Antibody variants against ribosomal protein bL21

The target was large ribosomal subunit protein bL21: MYAIVRSGGRQHKVAVGDIVEVDKISTGKVGDTVELSTLLVVDGDAVTSDPWVLAGIKVQAEIVDHHKGQKIDILRYKNKTGYRRRQGHRQQYTAIKVTEIPAAAK

The starting antibody Fv, numbered sequentially along each chain, was: VH: EVQLVQSGAEVKKPGASVKVSCKASGYTFTGHDMHWVRQAPGQGLEWIGGIDPEYGTKYYRRKFQGRVTMTADTSTSTVYMELSSLRSEDTAVYYCARVSRDEESEVYFLDYWGQGTLVTVSS VL: DVQVTQSPSSLSASVGDRVTITCRSSQSLEDEDWNDSLSWYLHKPGKAPQLLIYDISNRASGVPDRFSGSGSGTDFTLTISSLQPEDFATYYCLQDTIDAMTFGQGTKVEIK

Co-folded model of the target and the binder:
Amino acid sequence: MYAIVRSGGRQHKVAVGDIVEVDKISTGKVGDTVELSTLLVVDGDAVTSDPWVLAGIKVQAEIVDHHKGQKIDILRYKNKTGYRRRQGHRQQYTAIKVTEIPAAAK
Amino acid sequence: EVQLVQSGAEVKKPGASVKVSCKASGYTFTGHDMHWVRQAPGQGLEWIGGIDPEYGTKYYRRKFQGRVTMTADTSTSTVYMELSSLRSEDTAVYYCARVSRDEESEVYFLDYWGQGTLVTVSS
Amino acid sequence: DVQVTQSPSSLSASVGDRVTITCRSSQSLEDEDWNDSLSWYLHKPGKAPQLLIYDISNRASGVPDRFSGSGSGTDFTLTISSLQPEDFATYYCLQDTIDAMTFGQGTKVEIK
Repeated sequence: MYAIVRSGGRQHKVAVGDIVEVDKISTGKVGDTVELSTLLVVDGDAVTSDPWVLAGIKVQAEIVDHHKGQKIDILRYKNKTGYRRRQGHRQQYTAIKVTEIPAAAK
Repeated sequence: EVQLVQSGAEVKKPGASVKVSCKASGYTFTGHDMHWVRQAPGQGLEWIGGIDPEYGTKYYRRKFQGRVTMTADTSTSTVYMELSSLRSEDTAVYYCARVSRDEESEVYFLDYWGQGTLVTVSS
Repeated sequence: DVQVTQSPSSLSASVGDRVTITCRSSQSLEDEDWNDSLSWYLHKPGKAPQLLIYDISNRASGVPDRFSGSGSGTDFTLTISSLQPEDFATYYCLQDTIDAMTFGQGTKVEIK
């Protein structure tokens, strides 16, 4: 059984027990439980895609870590005087462990 | 101006549920996470969790796992927090608070708060 | 677990006094890569909490300049340069790090 979930502006295929890297969950902290928006649930031949049914499906996860990706250079203006400053930027990620995909069985 | 208006006080029995609303106005609702924070009598502030109304992501302090549900209704700019299996120690004033991020420093802070909702859990 | 301790737990002061409240954390804020921060809030009974200072030293919009914040590492200070009648309240710091979001226990500022 797996689900397609939304975290941030991305979609992820998940199953219970998976550790999944998502865009950083804003102010979420290690040890917090996470409830994700569910877009699809597949359980063998059973596919749940009805938005009304999916709204009741609360895929659960736990934040286990945060980390950063490769540092990249960005350009930023300061004080609108033509001042330029090169800043390092690293995309931020959250690792979540999927703990439950509630069954959509009729 | 930014305003967060919460629903009125509630009196509940142990084992019941309560659903507190927080109606936002004066800003782009989906542009900010909303946090819930409570204060029990004689205690400090305790963070419960938050919701991203743009993408529907919710994140809860582990202490409240299984008992708290947050939802957002973008059509009414309203966030809800439901706490189930109430105990007497859940008696508190519950606040919603808007999360803002400073563009330059990229830090987060709670810039606007609701007026609070007293929830009393008694036999 | 991150612990955030405020000092003092309470104080008595007169209008016009300089007041200093400290916030000490078990976790350092010196990791610039994660945009860790500390903010200060004012709370009066029956009222919504009010943001005073974000990111250690930045005054929120509409906050008088008698409020200032400073600090680094594990030690942070809120200073009220000349206490006014409306400043009698409970003050909280909030530490927001990659690992935790933690309120201090509060400092009650009372009229002498």

Every structure and binding effect here came from computation, and none was measured.

Step 1. For VL W34Y, in CDR-L1, predicted binding showed a gain over the starting design. The tryptophan had lain across target K24, H66, H67, K68 and Q92. Tyrosine kept K24 and H66 and added a hydrogen bond to target K29. Hydrogen bonds also appeared from VH E106 to target Q92, from VL N35 to target K68, and between the backbones of VL I98 and target V30. The smaller, polar ring probably let neighbouring loops settle closer, and it was carried forward.

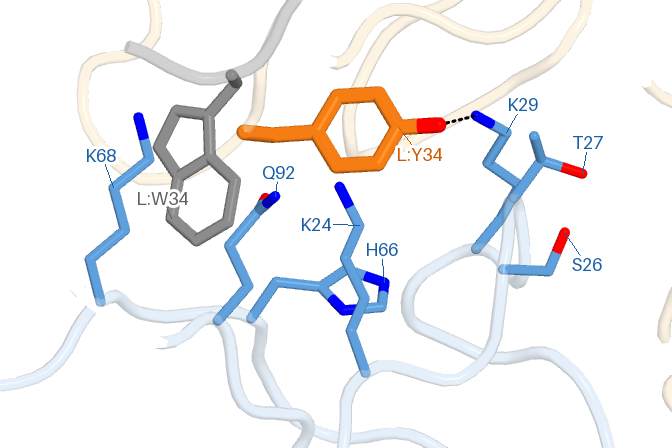
VL W34Y is shown near target K24, K29 and H66, with the old side chain gray, the new one orange and target residues blue. Dashes in these pictures mark polar contacts in a single prediction; only those that persist from model to model count as bonds in the text.

Step 2. If I had to sum up the prediction for VH G56R with VL Y34S in a word, it would be worse. The arginine, in CDR-H2, only grazed target E35 and S37, as glycine had. Serine gave up the tyrosine's packing and hydrogen bond, while VH E106 traded target Q92 for a salt bridge to target K68. I suspected the missing ring, though neither replacement was tested alone.

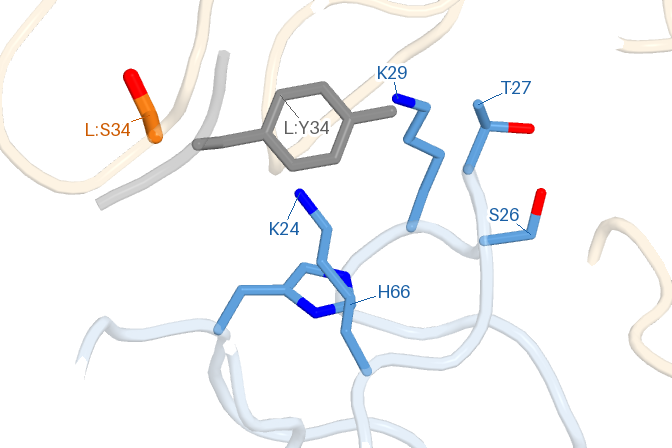
VL Y34S is shown with target K24, K29 and H66.

Step 3. With VH K58I and VL A100S, the target was predicted to be held more tightly. In CDR-H2, the lysine had formed a salt bridge with target E35 but sat near the target's own K58. Isoleucine shed both the bridge and the likely repulsion, keeping the backbone hydrogen bond to E35. New hydrogen bonds joined the VH G56 backbone to target K58 and VH Y60 to target E35. VL position 100, in CDR-L3, merely brushed target K29 either way. Both replacements were kept, their shares unresolved.

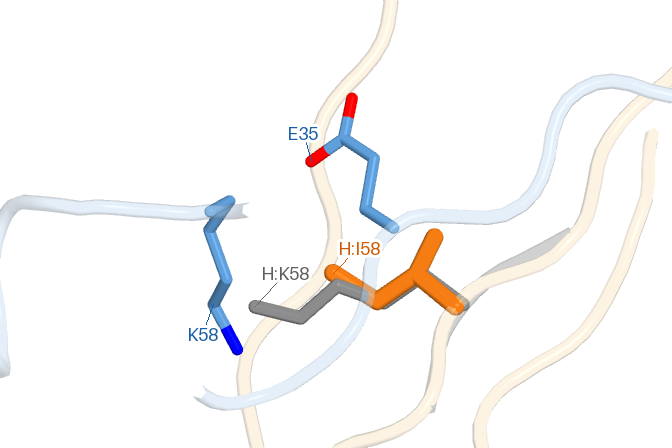
VH K58I is shown with target E35 and K58.

Step 4. Predicted affinity after VH R101T and VH Y108Q, both in CDR-H3: greatly reduced. Position 101 had no lasting contact before or after. Glutamine at 108 still lay against target S26 and T27, and even added a hydrogen bond to the T27 backbone. The contacts did not explain the drop; the aromatic ring or the loop's shape may have mattered.

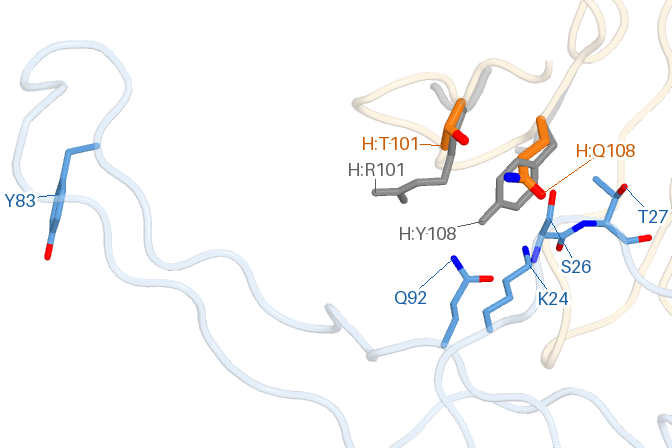
VH Y108Q and R101T are shown with target K24, S26 and T27.

Step 5. For VH E106T, modelled binding showed a loss relative to the best design so far. This CDR-H3 glutamate had hydrogen-bonded to target Q92, which threonine scarcely reached. The shorter side chain presumably could not span the gap.

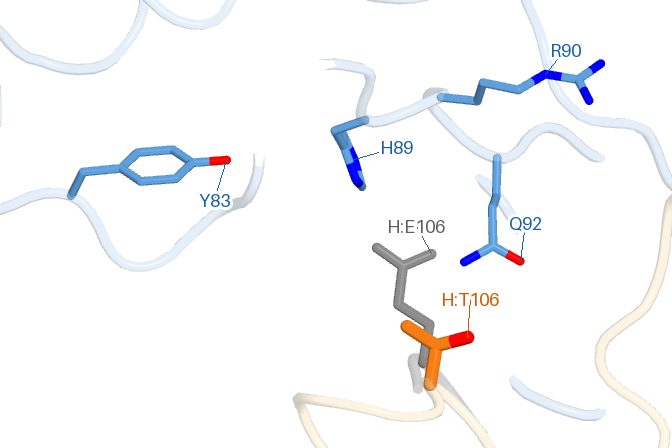
VH E106T is shown with target R90 and Q92.

Step 6. In short, the prediction for VH E103L was far worse. The glutamate, also in CDR-H3, had no stable partner on the target, and leucine only skimmed target R76, so direct contacts offered no explanation. Losing negative charge near a basic target was one possibility.

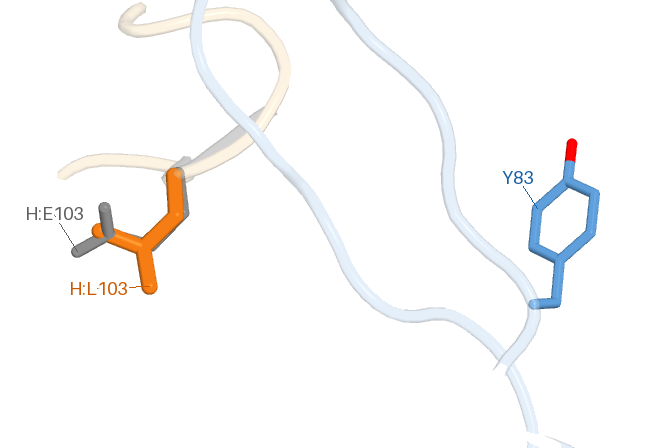
VH E103L is shown with target Y83.

Step 7. With VH E106D and VL I98K, the antibody was expected to hold the target more tightly. In CDR-L3, lysine preserved the isoleucine's backbone bond to target V30 and its packing against V30 and H66. It added a salt bridge to target D65 and a hydrogen bond to the H66 backbone. Aspartate, like threonine earlier, lost the bond to target Q92, so I inferred that the lysine's gains outweighed a cost there. Both replacements went forward.

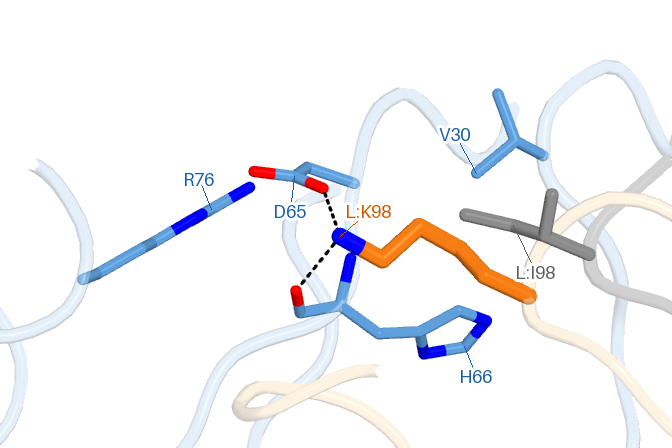
VL I98K is shown with target V30, D65 and H66.

Step 8. Computed affinity after VL D33L and VL K98L: sharply reduced. Leucine at 98 still rested on target V30 and H66, but the salt bridge and hydrogen bonds were gone. In CDR-L1, position 33 loosened its contact with target H67. Hydrophobic contact seemed a poor substitute for polar pairing, although either replacement could have contributed.

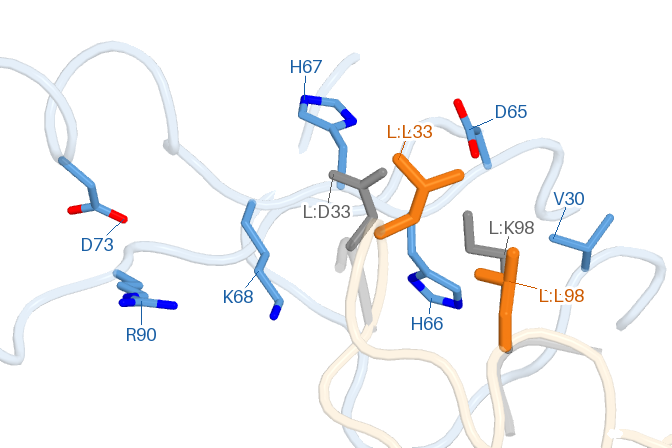
VL K98L and D33L are shown with target V30, D65, H66 and H67.

Step 9. For VH I58K with VL N35G, predicted binding fell far below the best design so far. Lysine regained its salt bridge to target E35, along with its uneasy closeness to target K58, and the VH G56 bond to that residue disappeared. Glycine in CDR-L1 removed the hydrogen bond to target K68. Both changes plausibly hurt.

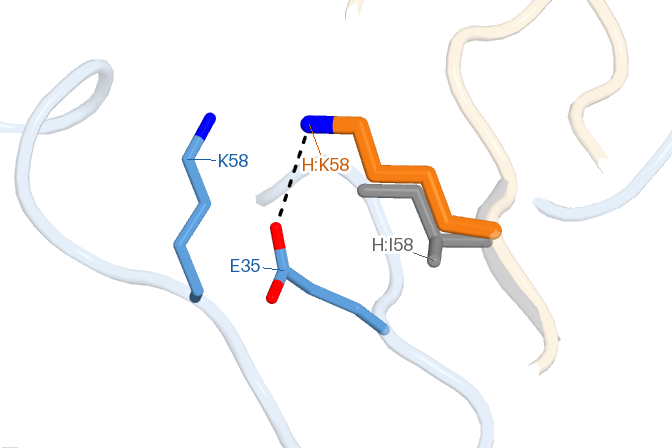
VH I58K is shown with target E35 and K58.

Step 10. My word for the predicted effect of VL L29I would be neutral. Neither side chain at this CDR-L1 position made sustained contact with the target, and the two were chemically alike. Leucine stayed.

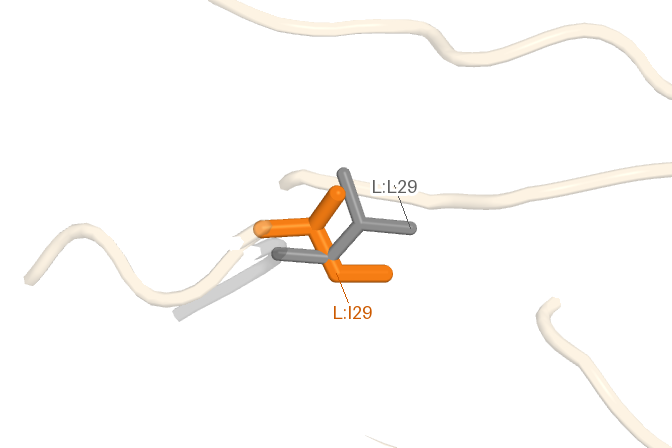
VL L29I is shown with no target residue near enough to draw.

Step 11. With VH I58F, the modelled hold on the target was much weaker. Phenylalanine kept the backbone bond to target E35 and added packing against it. However, hydrogen bonds from VH G56 to target K58 and from VH Y59 to target S26 vanished, as did VH T57's contact with target I25. The bulky ring probably displaced the surrounding loop.

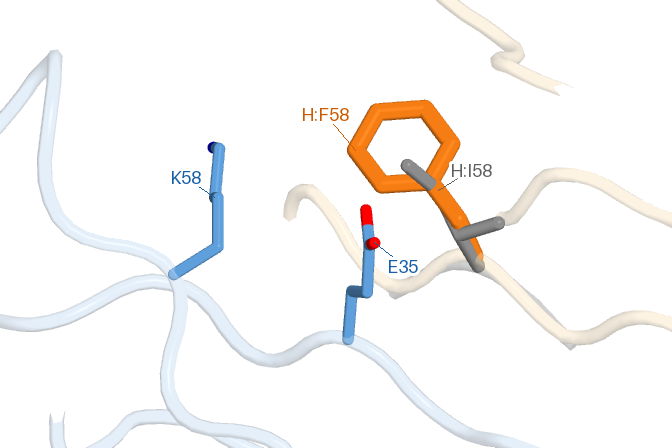
VH I58F is shown with target E35 and K58.

Step 12. Expected affinity after VH I58A and VL D99S: much reduced. Alanine also kept the backbone bond to target E35, yet VH G56, T57 and Y59 lost the same contacts as with phenylalanine. VL position 99, in CDR-L3, remained at the fringe of target K29 and V30. The serine's part was unknown, but the series suggested that branched, medium-sized isoleucine best supported this stretch of CDR-H2.

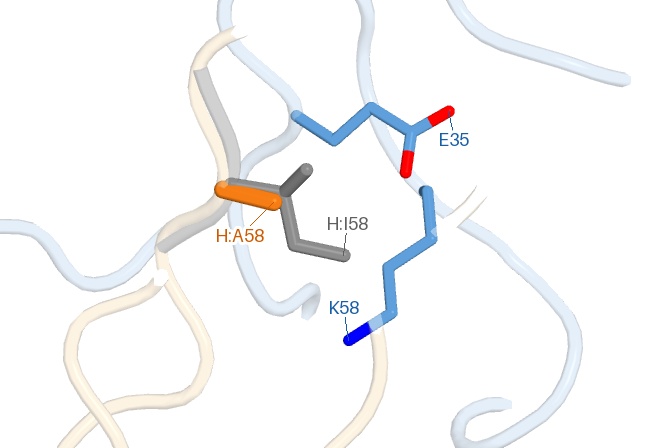
VH I58A is shown with target E35 and K58.

Step 13. For VH Y55D, computed binding showed a large loss against the best design so far. This CDR-H2 tyrosine had covered target R6, G8 and G9. Aspartate kept the backbone bond to target S37 and gained a hydrogen bond to the G8 backbone, but that packing went, and VH T57 and Y59 lost contacts too. The exposed backbone of a glycine pair likely suited a flat ring better than a small, charged group.

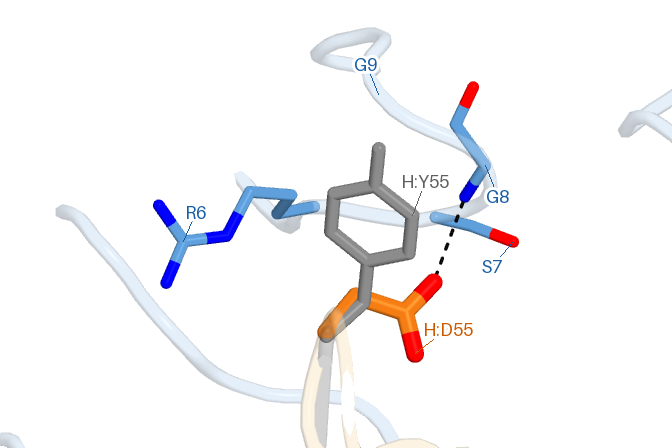
VH Y55D is shown with target R6, S7, G8 and G9.

Step 14. Summed up briefly, the prediction for VL K98D with VL D99W was far worse. No reliable bound arrangement emerged, so there were no new contacts to read. Replacing the lysine that had paired with target D65 by an acid could have caused repulsion, and the tryptophan might have crowded the loop.

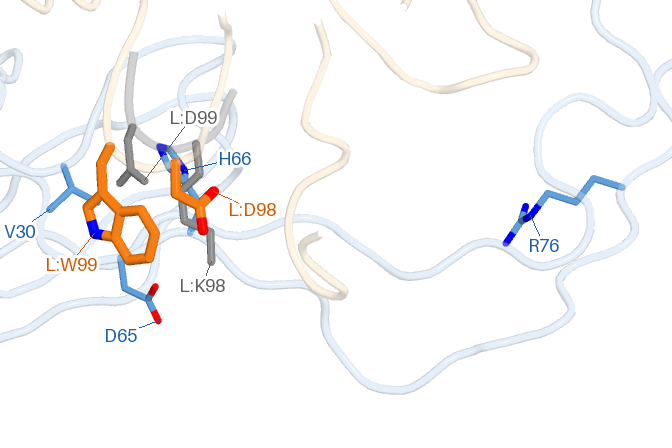
VL K98D and D99W are shown with target V30, D65 and H66.

Step 15. With VH T57I and VH I58P, the target was predicted to be held far more weakly. The antibody could not be placed with confidence. Previously, the threonine had leaned on target I25 and the backbone at 58 had bonded to target E35. Proline, lacking an amide hydrogen, may have broken that pairing, though its effect was not isolated.

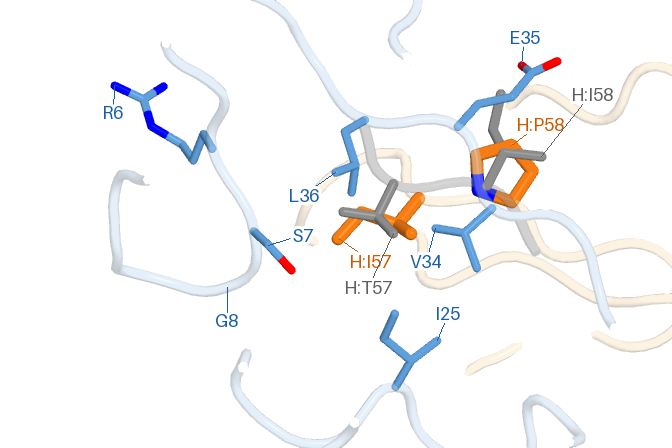
VH T57I and I58P are shown with target I25, V34 and E35.

Step 16. Modelled affinity after VH E103Y and VL D36Q: strongly reduced. Neither position, in CDR-H3 and CDR-L1 respectively, engaged the target steadily before or after. Elsewhere, VH Y59 let go of target S26 and VL D33 of target H67, while gains included a salt bridge from VL E32 to target R90. These mixed shifts left the cause unclear, though negative charge was again removed, as in step 6.

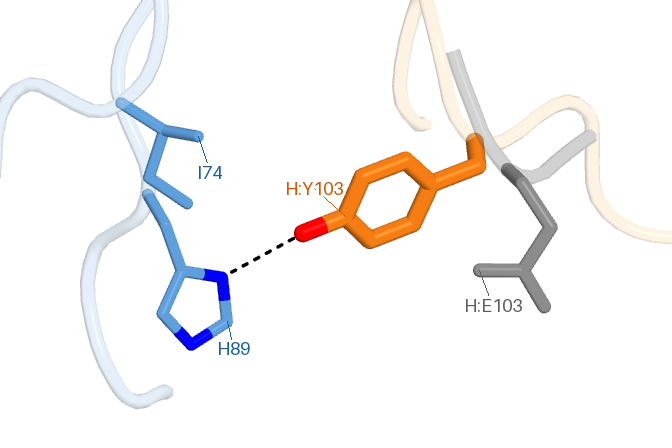
VH E103Y is shown with target I74 and H89.

The best design overall came from step 7 and carried VH K58I and E106D with VL W34Y, I98K and A100S. It ranked far above the start in predicted binding, with moderate confidence in its modelled interface.

Its sequence was: VH: EVQLVQSGAEVKKPGASVKVSCKASGYTFTGHDMHWVRQAPGQGLEWIGGIDPEYGTIYYRRKFQGRVTMTADTSTSTVYMELSSLRSEDTAVYYCARVSRDEESDVYFLDYWGQGTLVTVSS VL: DVQVTQSPSSLSASVGDRVTITCRSSQSLEDEDYNDSLSWYLHKPGKAPQLLIYDISNRASGVPDRFSGSGSGTDFTLTISSLQPEDFATYYCLQDTKDSMTFGQGTKVEIK

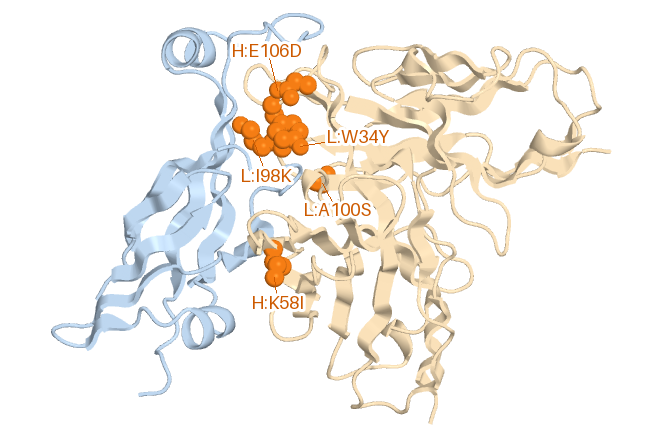
The whole final complex is shown with the target pale blue, the antibody pale orange and side chains differing from the start as orange spheres.

So what did this target want? In VH, the predictions favored backbone pairing of I58 and Y60 with the target strand at E35 and T33, with an uncharged, branched side chain at 58. They favored an aromatic ring at VH 55 over target R6, G8 and G9, and possibly another at VH 108 against target S26 and T27. VH D33, H35 and Y59 also bonded to that target loop, but were never varied.

In VL, the favored design had tyrosine at 34 for target K24, K29 and H66, asparagine at 35 for target K68, and lysine at 98 to pack against target V30 while reaching D65. The predictions argued against a bulky ring at VH 58, aspartate at VH 55, and hydrophobic replacement of VH E103, despite its lack of steady contacts. On the less certain evidence of paired replacements, they also disfavored lysine, alanine or proline at VH 58, serine at VL 34, and leucine or aspartate at VL 98.